Scientist: The target is a response regulator from Zavarzinella formosa, possibly just one domain of it. How does the starting minibinder sit against it?

Target: MTLAMNNLSVLVVDDDKDQADALTRTLLLHGLNPRSAYSAKDAGMALRDGFRPAAVVMDLNLPRTDGYAVARELCASLPTRPFLVALTGHSDLDCRSLREGFDHHYVKPADPAALAAVLRAEAVRRYAAPA

Starting design: MSRREEMLKAIEEFRKAETQEEALRIVKEIHKEFLPGISPGSYSNPLSHPKPWKREKSIVVDALLVLAEEQ

Computed backbone of the complex, before any changes:
Amino acid sequence: MTLAMNNLSVLVVDDDKDQADALTRTLLLHGLNPRSAYSAKDAGMALRDGFRPAAVVMDLNLPRTDGYAVARELCASLPTRPFLVALTGHSDLDCRSLREGFDHHYVKPADPAALAAVLRAEAVRRYAAPA
Amino acid sequence: MSRREEMLKAIEEFRKAETQEEALRIVKEIHKEFLPGISPGSYSNPLSHPKPWKREKSIVVDALLVLAEEQ
């Protein structure tokens, strides 16, 4: 499939710019359409700029910000609920993220190739099985 | 049997796992045998949670199937 415009759009939200950009670069190499956001404000601006992610990869350890609230706000602002992936620290192994509506989680650091495979699987579900 | 076919067989055994401990063992074996370039914790960590691990297993199965097509 070479339809580049139907690549799954992914918003990567992580305040560590180097980590966010490295993940974004790897996701791009795997045929996805990623965009980095380095804060809740950046994530909101991406949506106001017209970016419509079908998936969000959210680092829940955002400074001064409740990452769960950010995820809820992003979901409320999008016409279709995105596939939500949480990046969590070791202490979040009780999976609060899944109880709060995240679809998948990784303990940081997330291996970009593994995450790309999860997202590519979601792309197959969304684009190969129209409603 | 091709490497892809071997991986698909292992994924099916992973799909059939009925306990968290069995699922964790099998996914780590898949990781070691077929995914040496990917961090060992990548798929096993989502499965370590005691309650929603079956939901995570479904997502991991689909990801592994994507990776198997690349073998």

Colleague: All structures and outcomes here are computed, not measured. The binder's fourth helix lays Ile59, Ala63, Val66 and Leu67 on a patch that includes target Phe83, Ala117, Val118 and Ala121. Binder Arg55, Asp62 and Glu70 form salt bridges with target Asp103, Arg125 and Arg120, respectively. The binder's third helix and flanking loops reach target Asp94, His104, Asp111 and Ala114.

Scientist: Take binder Ile38 to Tyr. Does binding drop?

Colleague: Probably, the predictions say. In its loop, Ile38 rests against target Asp111, Ala113 and Ala114. Tyr keeps the alanines but loses Asp111, so the ring may fit less well, although binder Pro46 gains contact with target Tyr106. The start remains the working design.

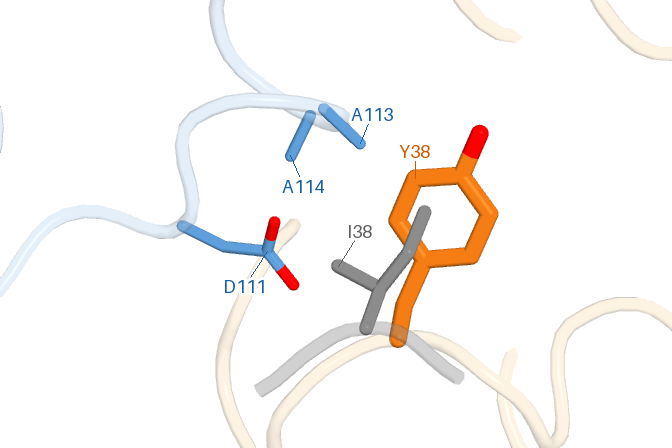
Ile38 to Tyr beside target Asp111, Ala113 and Ala114, with the old side chain gray, the new one orange and target residues blue. These views use one predicted model apiece and draw its polar contacts as dashes; the text goes by what most predictions agree on, which may be fewer bonds.

Scientist: How does Ile38 to Arg compare with the working design?

Colleague: It is predicted to do far worse, with no reliable placement on the target. Despite target Asp111 nearby, a long, charged side chain may be a poor substitute for compact Ile against the alanines. Ile38 stays.

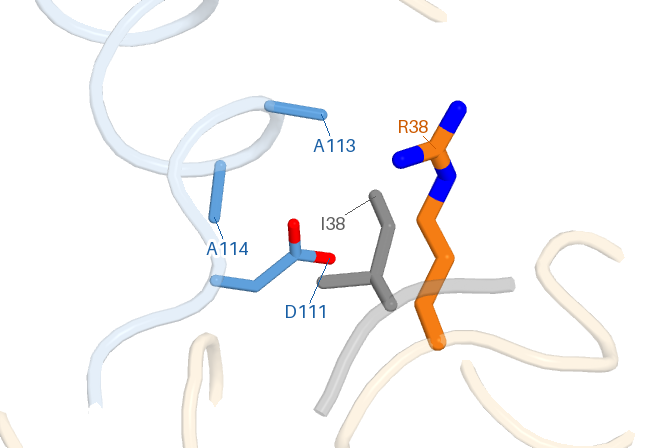
Ile38 to Arg near target Asp111, Ala113 and Ala114.

Scientist: True or false: Ser42 to Met changes binding very little.

Colleague: False; predicted binding improves. Ser42, in the third helix, only grazes the target, whereas Met settles against target Tyr106, Ala110, Asp111 and Ala114. That may offset lost contacts from binder Ile38 and Asn45 in this design, which becomes the working design.

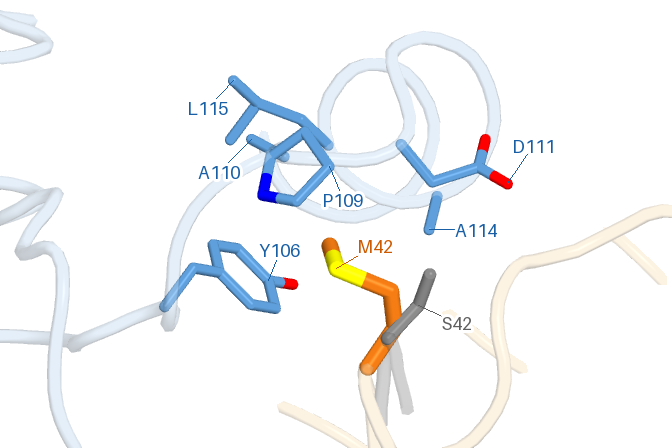
Ser42 to Met among target Tyr106, Ala110, Asp111 and Ala114.

Scientist: Does binding fall with Met42 to Phe?

Colleague: Yes, it is expected to. Phe loses target Ala110 and Asp111, while binder Ile38 and Tyr43 both let go of target Ala114. The rigid ring may displace its neighbors where Met could bend. Met42 stays.

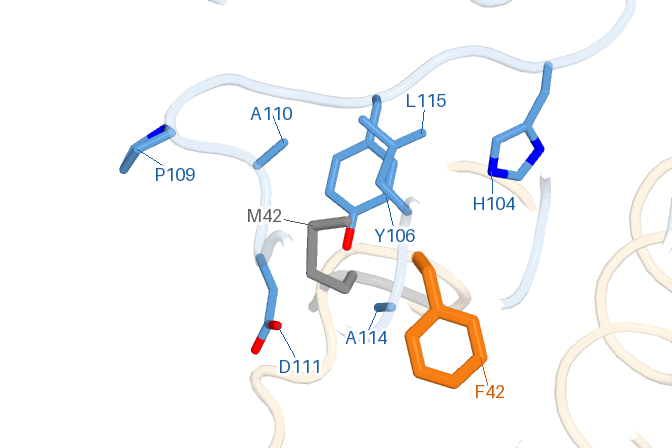
Met42 to Phe among target Tyr106, Ala110, Asp111 and Ala114.

Scientist: How do Leu67 to Gln and Glu70 to Tyr fare together?

Colleague: The predictions put them far behind, without a trustworthy pose. The pair removes both a hydrophobic side chain from target Ala117 and the charged partner of target Arg120. Either could matter, and neither edit is kept.

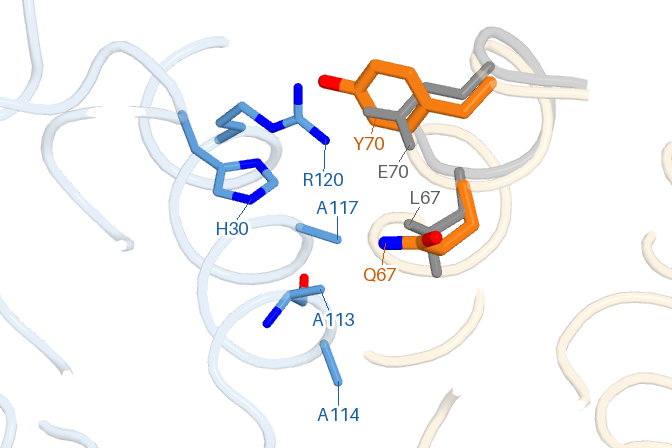
Leu67 to Gln and Glu70 to Tyr, overlaid on the earlier pose near target Ala117 and Arg120.

Scientist: True or false: Gly37 to Ala makes little difference.

Colleague: False; modelled binding weakens. Both residues merely brush target Asp111, so contacts don't explain it. The loop may need a backbone shape that glycine adopts more easily, and Gly37 stays.

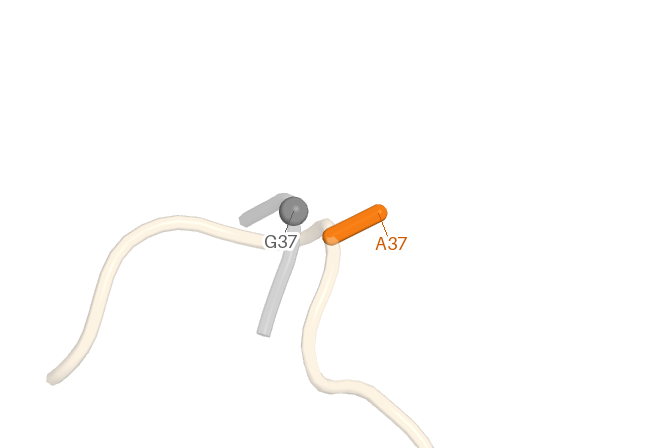
Gly37 to Ala, with no target residue close enough to draw.

Scientist: Does binding drop with Tyr43 to Phe plus Pro52 to Gly?

Colleague: No, it is predicted to climb. Phe43 still covers target Ala114 but lacks Tyr's hydrogen bond to that backbone. In the fourth helix, Gly52 largely gives up proline's contact with target Leu98, and binder Glu56 gains a hydrogen bond to target His105. That bond may help, but neither edit can be credited alone. Both enter the working design.

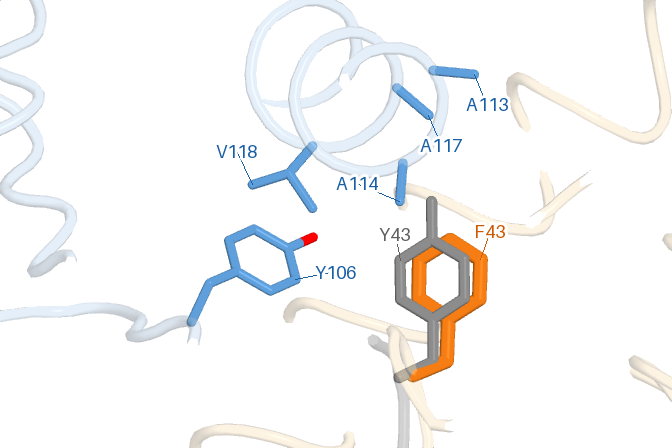
Tyr43 to Phe near target Tyr106, Ala114 and Val118.

Scientist: How does Asp62 to Asn measure up?

Colleague: It falls far short in the predictions. Asp62 pairs with target Arg125, while Asn only skims target Ala121. The two are similar in size, so the lost charge is the likely cause. Asp62 stays.

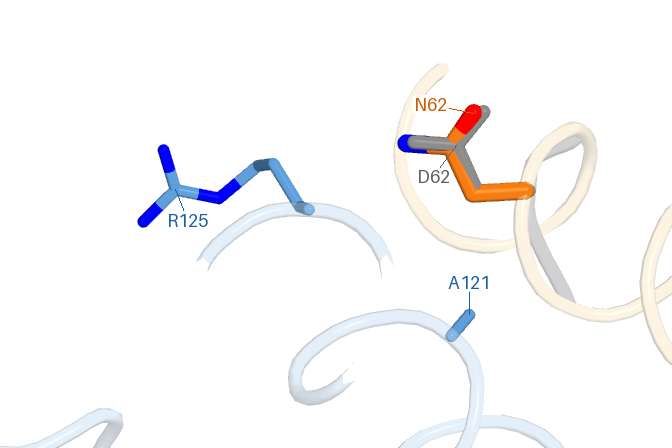
Asp62 to Asn beside target Ala121 and Arg125.

Scientist: True or false: Val66 to Leu hardly affects binding.

Colleague: False; computed binding deteriorates. Both lie against target Arg120 and Ala121, but binder Arg55 now packs less against target Asp103. The longer side chain may nudge the helix, so Val66 stays.

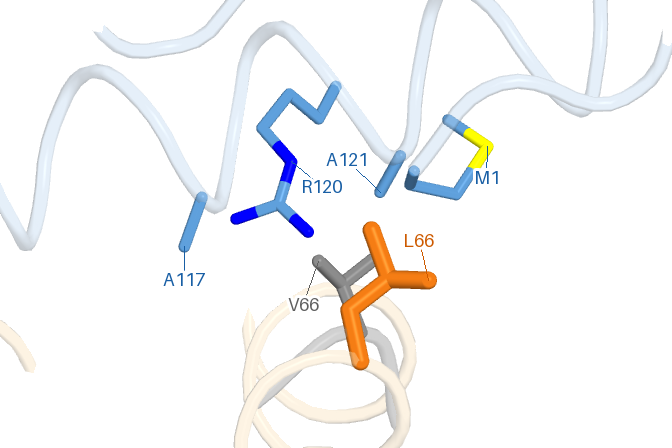
Val66 to Leu near target Ala117, Arg120 and Ala121.

Scientist: Does Glu70 to Ser lower binding?

Colleague: Yes, predicted binding drops sharply. Short, neutral Ser makes no lasting contact in place of the salt bridge to target Arg120. That bridge likely secures the end of the helix, and Glu70 stays.

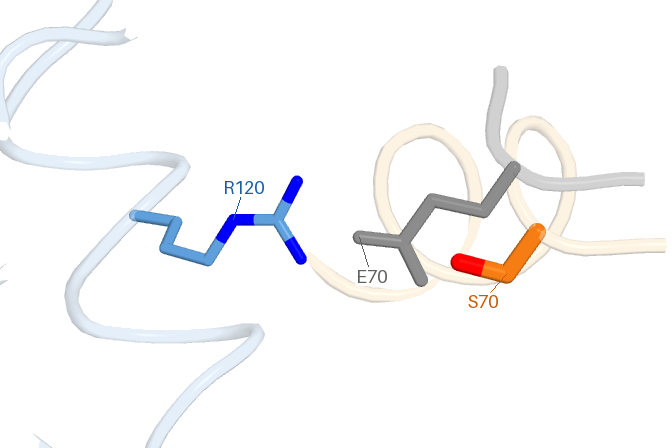
Glu70 to Ser beside target Arg120.

Scientist: How does Pro46 to Glu compare?

Colleague: It is expected to do much worse. Glu keeps the third helix's contact with target His104 and adds Tyr106, but binder Ile59 loses target Phe83. Burying a charge, or losing proline's rigidity, may disturb the fit. Pro46 stays.

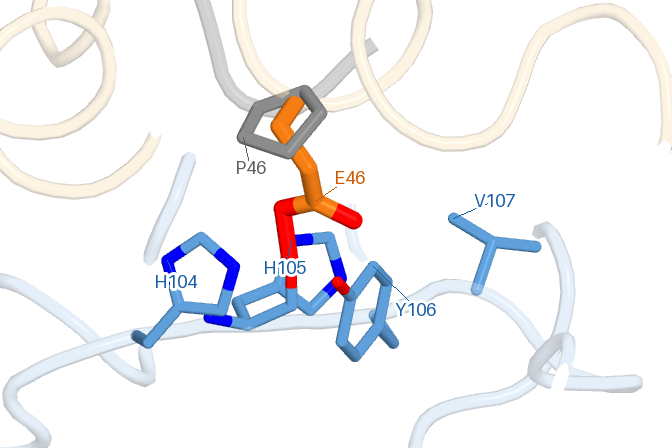
Pro46 to Glu beside target His104, His105, Tyr106 and Val107.

Scientist: True or false: Gly37 to Ala with Leu67 to Arg changes little.

Colleague: False; predicted binding deteriorates greatly, and no dependable pose emerges. Ala37 alone cost less, which suggests that a charge replacing Leu against target Ala117 adds harm. Both edits are dropped.

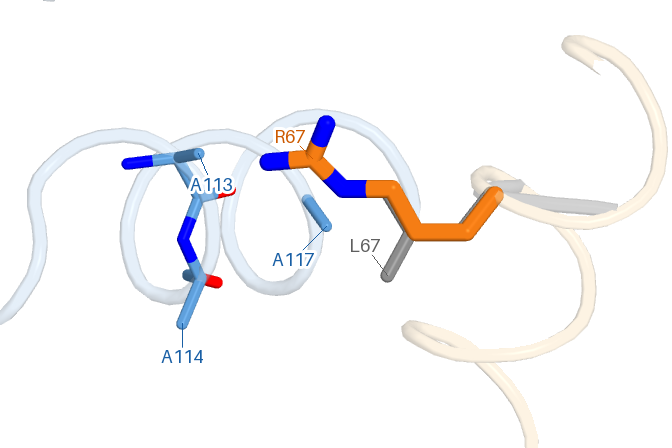
Leu67 to Arg, overlaid on the earlier pose near target Ala113, Ala114 and Ala117.

Scientist: Does binding drop with Met42 to Ser?

Colleague: No, it rises in the predictions, and Ser42 returns to the working design. Contacts don't explain this: Ser gives up Met's packing around target Tyr106 and Ala114, and binder Glu56 loses its bond to target His105. Met won alongside binder Tyr43 and Pro52, so the preference may depend on those positions.

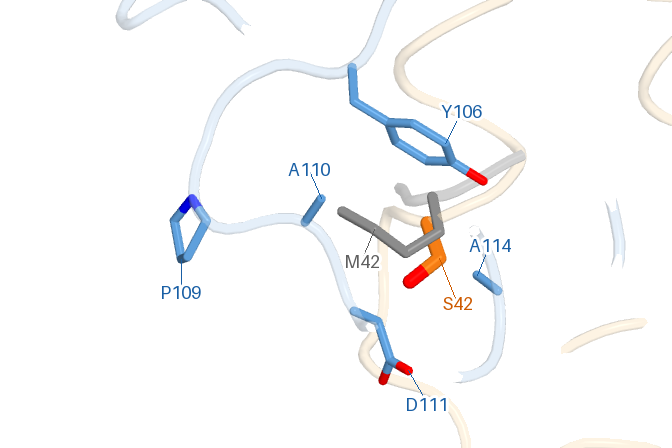
Met42 to Ser among target Tyr106, Ala110, Asp111 and Ala114.

Scientist: How does Phe43 to Met fare?

Colleague: It is predicted to trail badly. Both touch target Ala114, so the contacts offer no explanation. A flat, rigid ring may fill this space better than a flexible chain. Phe43 stays.

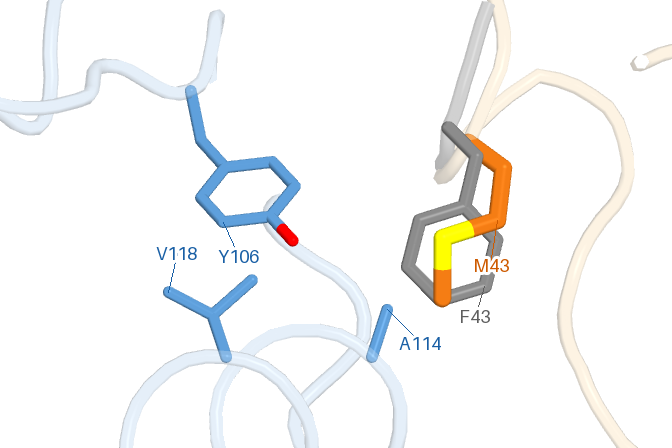
Phe43 to Met near target Tyr106, Ala114 and Val118.

Scientist: True or false: His49 to Ser leaves binding much the same.

Colleague: True, as modelled. His49, in a loop, now bonds to the backbone of target Asp92 and rests on Cys95; Ser only brushes them. Binder Ile38 gains target Ala113 and binder Glu56 regains target His105, perhaps compensating. The working design keeps His49.

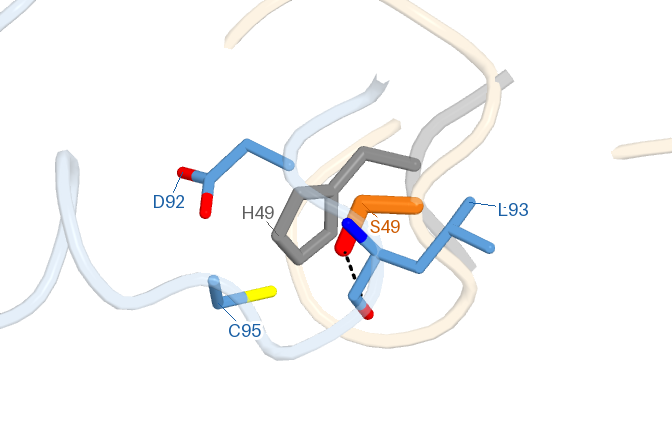
His49 to Ser beside target Asp92, Leu93 and Cys95.

Scientist: Does binding fall with Phe14 to Leu, Ser58 to Thr and Gln71 to Leu?

Colleague: No, it is expected to climb, and all three are carried forward. They sit in the first helix, fourth helix and tail, none steadily touching the target before or after. Binder His49 trades packing on target Asp92 for a bond to the Asp94 backbone, and binder Glu56 bonds to target His105. The benefit seems indirect and can't be assigned to one edit.

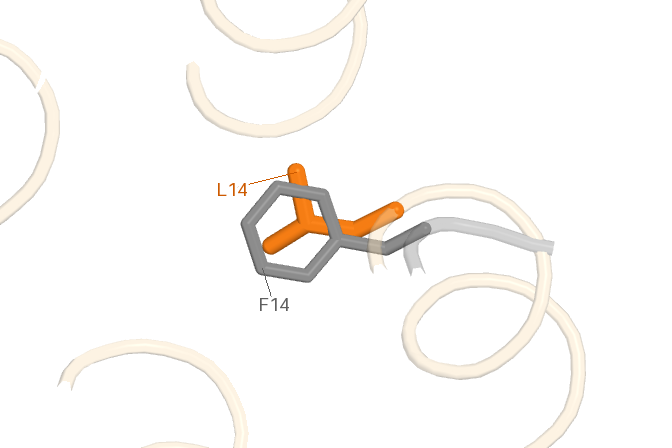
Phe14 to Leu, with no target residue close enough to draw.

Scientist: How does His49 to Ser with Glu56 to His compare?

Colleague: It roughly matches the working design in the predictions. Ser49 loses the bond to target Asp94. His56 packs against target Leu98, His104 and His105 but bonds only to His104, and binder Arg55 loses its salt bridge. New packing may balance those losses. Neither edit is kept.

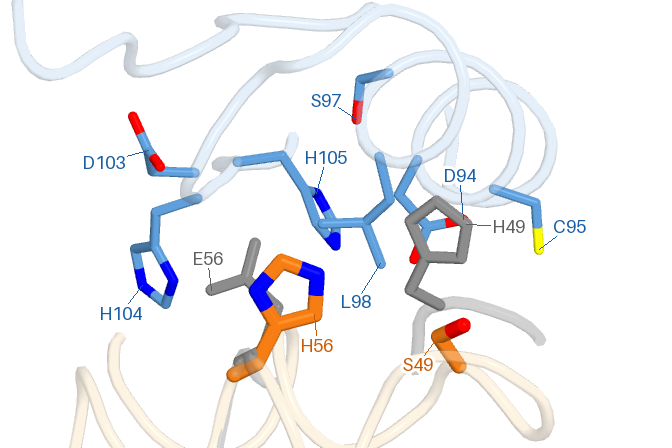
His49 to Ser and Glu56 to His near target Asp94, Leu98, His104 and His105.

Scientist: True or false: Asp62 to Ser has little effect.

Colleague: False; predicted binding weakens. Ser hydrogen-bonds to target Arg125, which Asn did not, perhaps explaining the smaller penalty. A neutral bond still seems inferior to the salt bridge, so Asp62 stays.

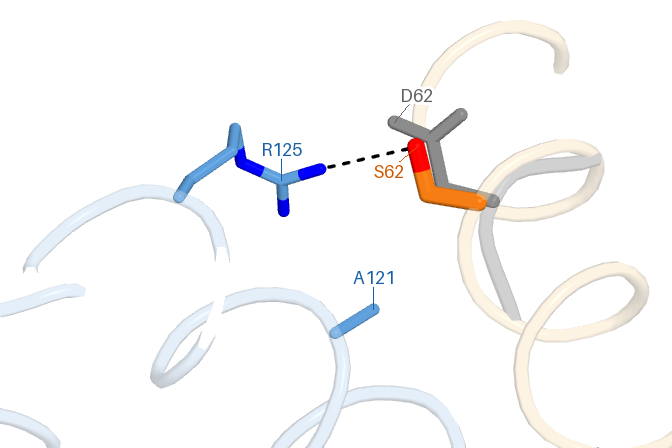
Asp62 to Ser beside target Ala121 and Arg125.

Scientist: Does binding drop with Ile38 to Leu, Arg55 to Ile and Glu56 to Ser?

Colleague: Yes, in the predictions. Leu38 touches the target only lightly, as Ile38 does by now. Ile55 gives up the salt bridge to target Asp103, and Ser56 the bonds to target His104 and His105. Those polar losses plausibly outweigh new contacts with target Tyr106, though the edits can't be separated. None is kept.

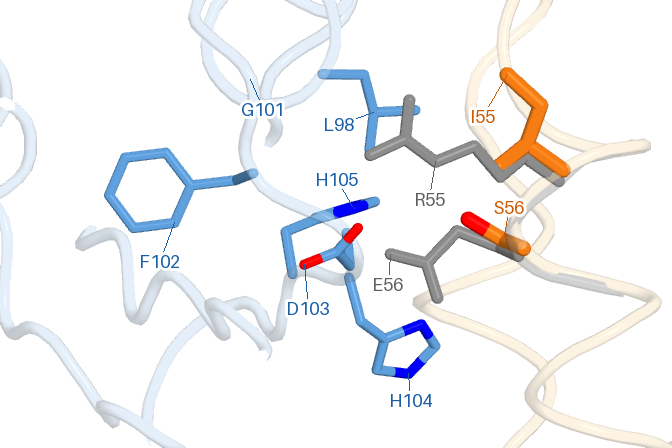
Arg55 to Ile and Glu56 to Ser near target Leu98, Asp103, His104 and His105.

Scientist: Which design is best overall?

Colleague: The one with Phe14 to Leu, Tyr43 to Phe, Pro52 to Gly, Ser58 to Thr and Gln71 to Leu. It is predicted to bind far better than the start, with a confidently modelled interface.

Final design: MSRREEMLKAIEELRKAETQEEALRIVKEIHKEFLPGISPGSFSNPLSHPKGWKREKTIVVDALLVLAEEL

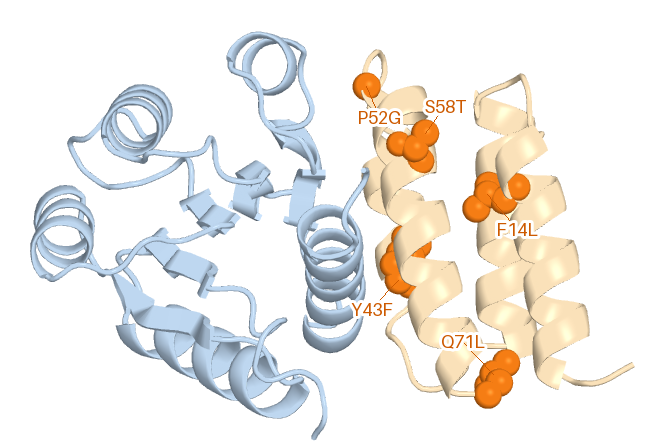
The final complex, with the target pale blue, the binder pale orange and side chains that differ from the start as orange spheres.

Scientist: What does this target want from a binder?

Colleague: The predictions favor a helix with a hydrophobic face, binder Ile59, Ala63, Val66 and Leu67, over target Phe83, Ala117, Val118 and Ala121. Beside it they favor acidic side chains at binder positions 62 and 70, meeting target Arg125 and Arg120. They also favor an aromatic ring at binder position 43 against target Ala114, Pro46 against target His104, and Gly37 and Ile38 in the loop.

Binder Glu56 bonds to the target's histidines, and a design with His there holds level, whereas one with Ser56 and Ile55 falls behind. Binder position 49 tolerates Ser, and the best choice at 42 depends on the rest of the design. The predictions argue against neutralizing either acid at 62 or 70, enlarging Val66, placing Phe at 42, or putting charge at 38 or 46, and probably against a polar residue at 67.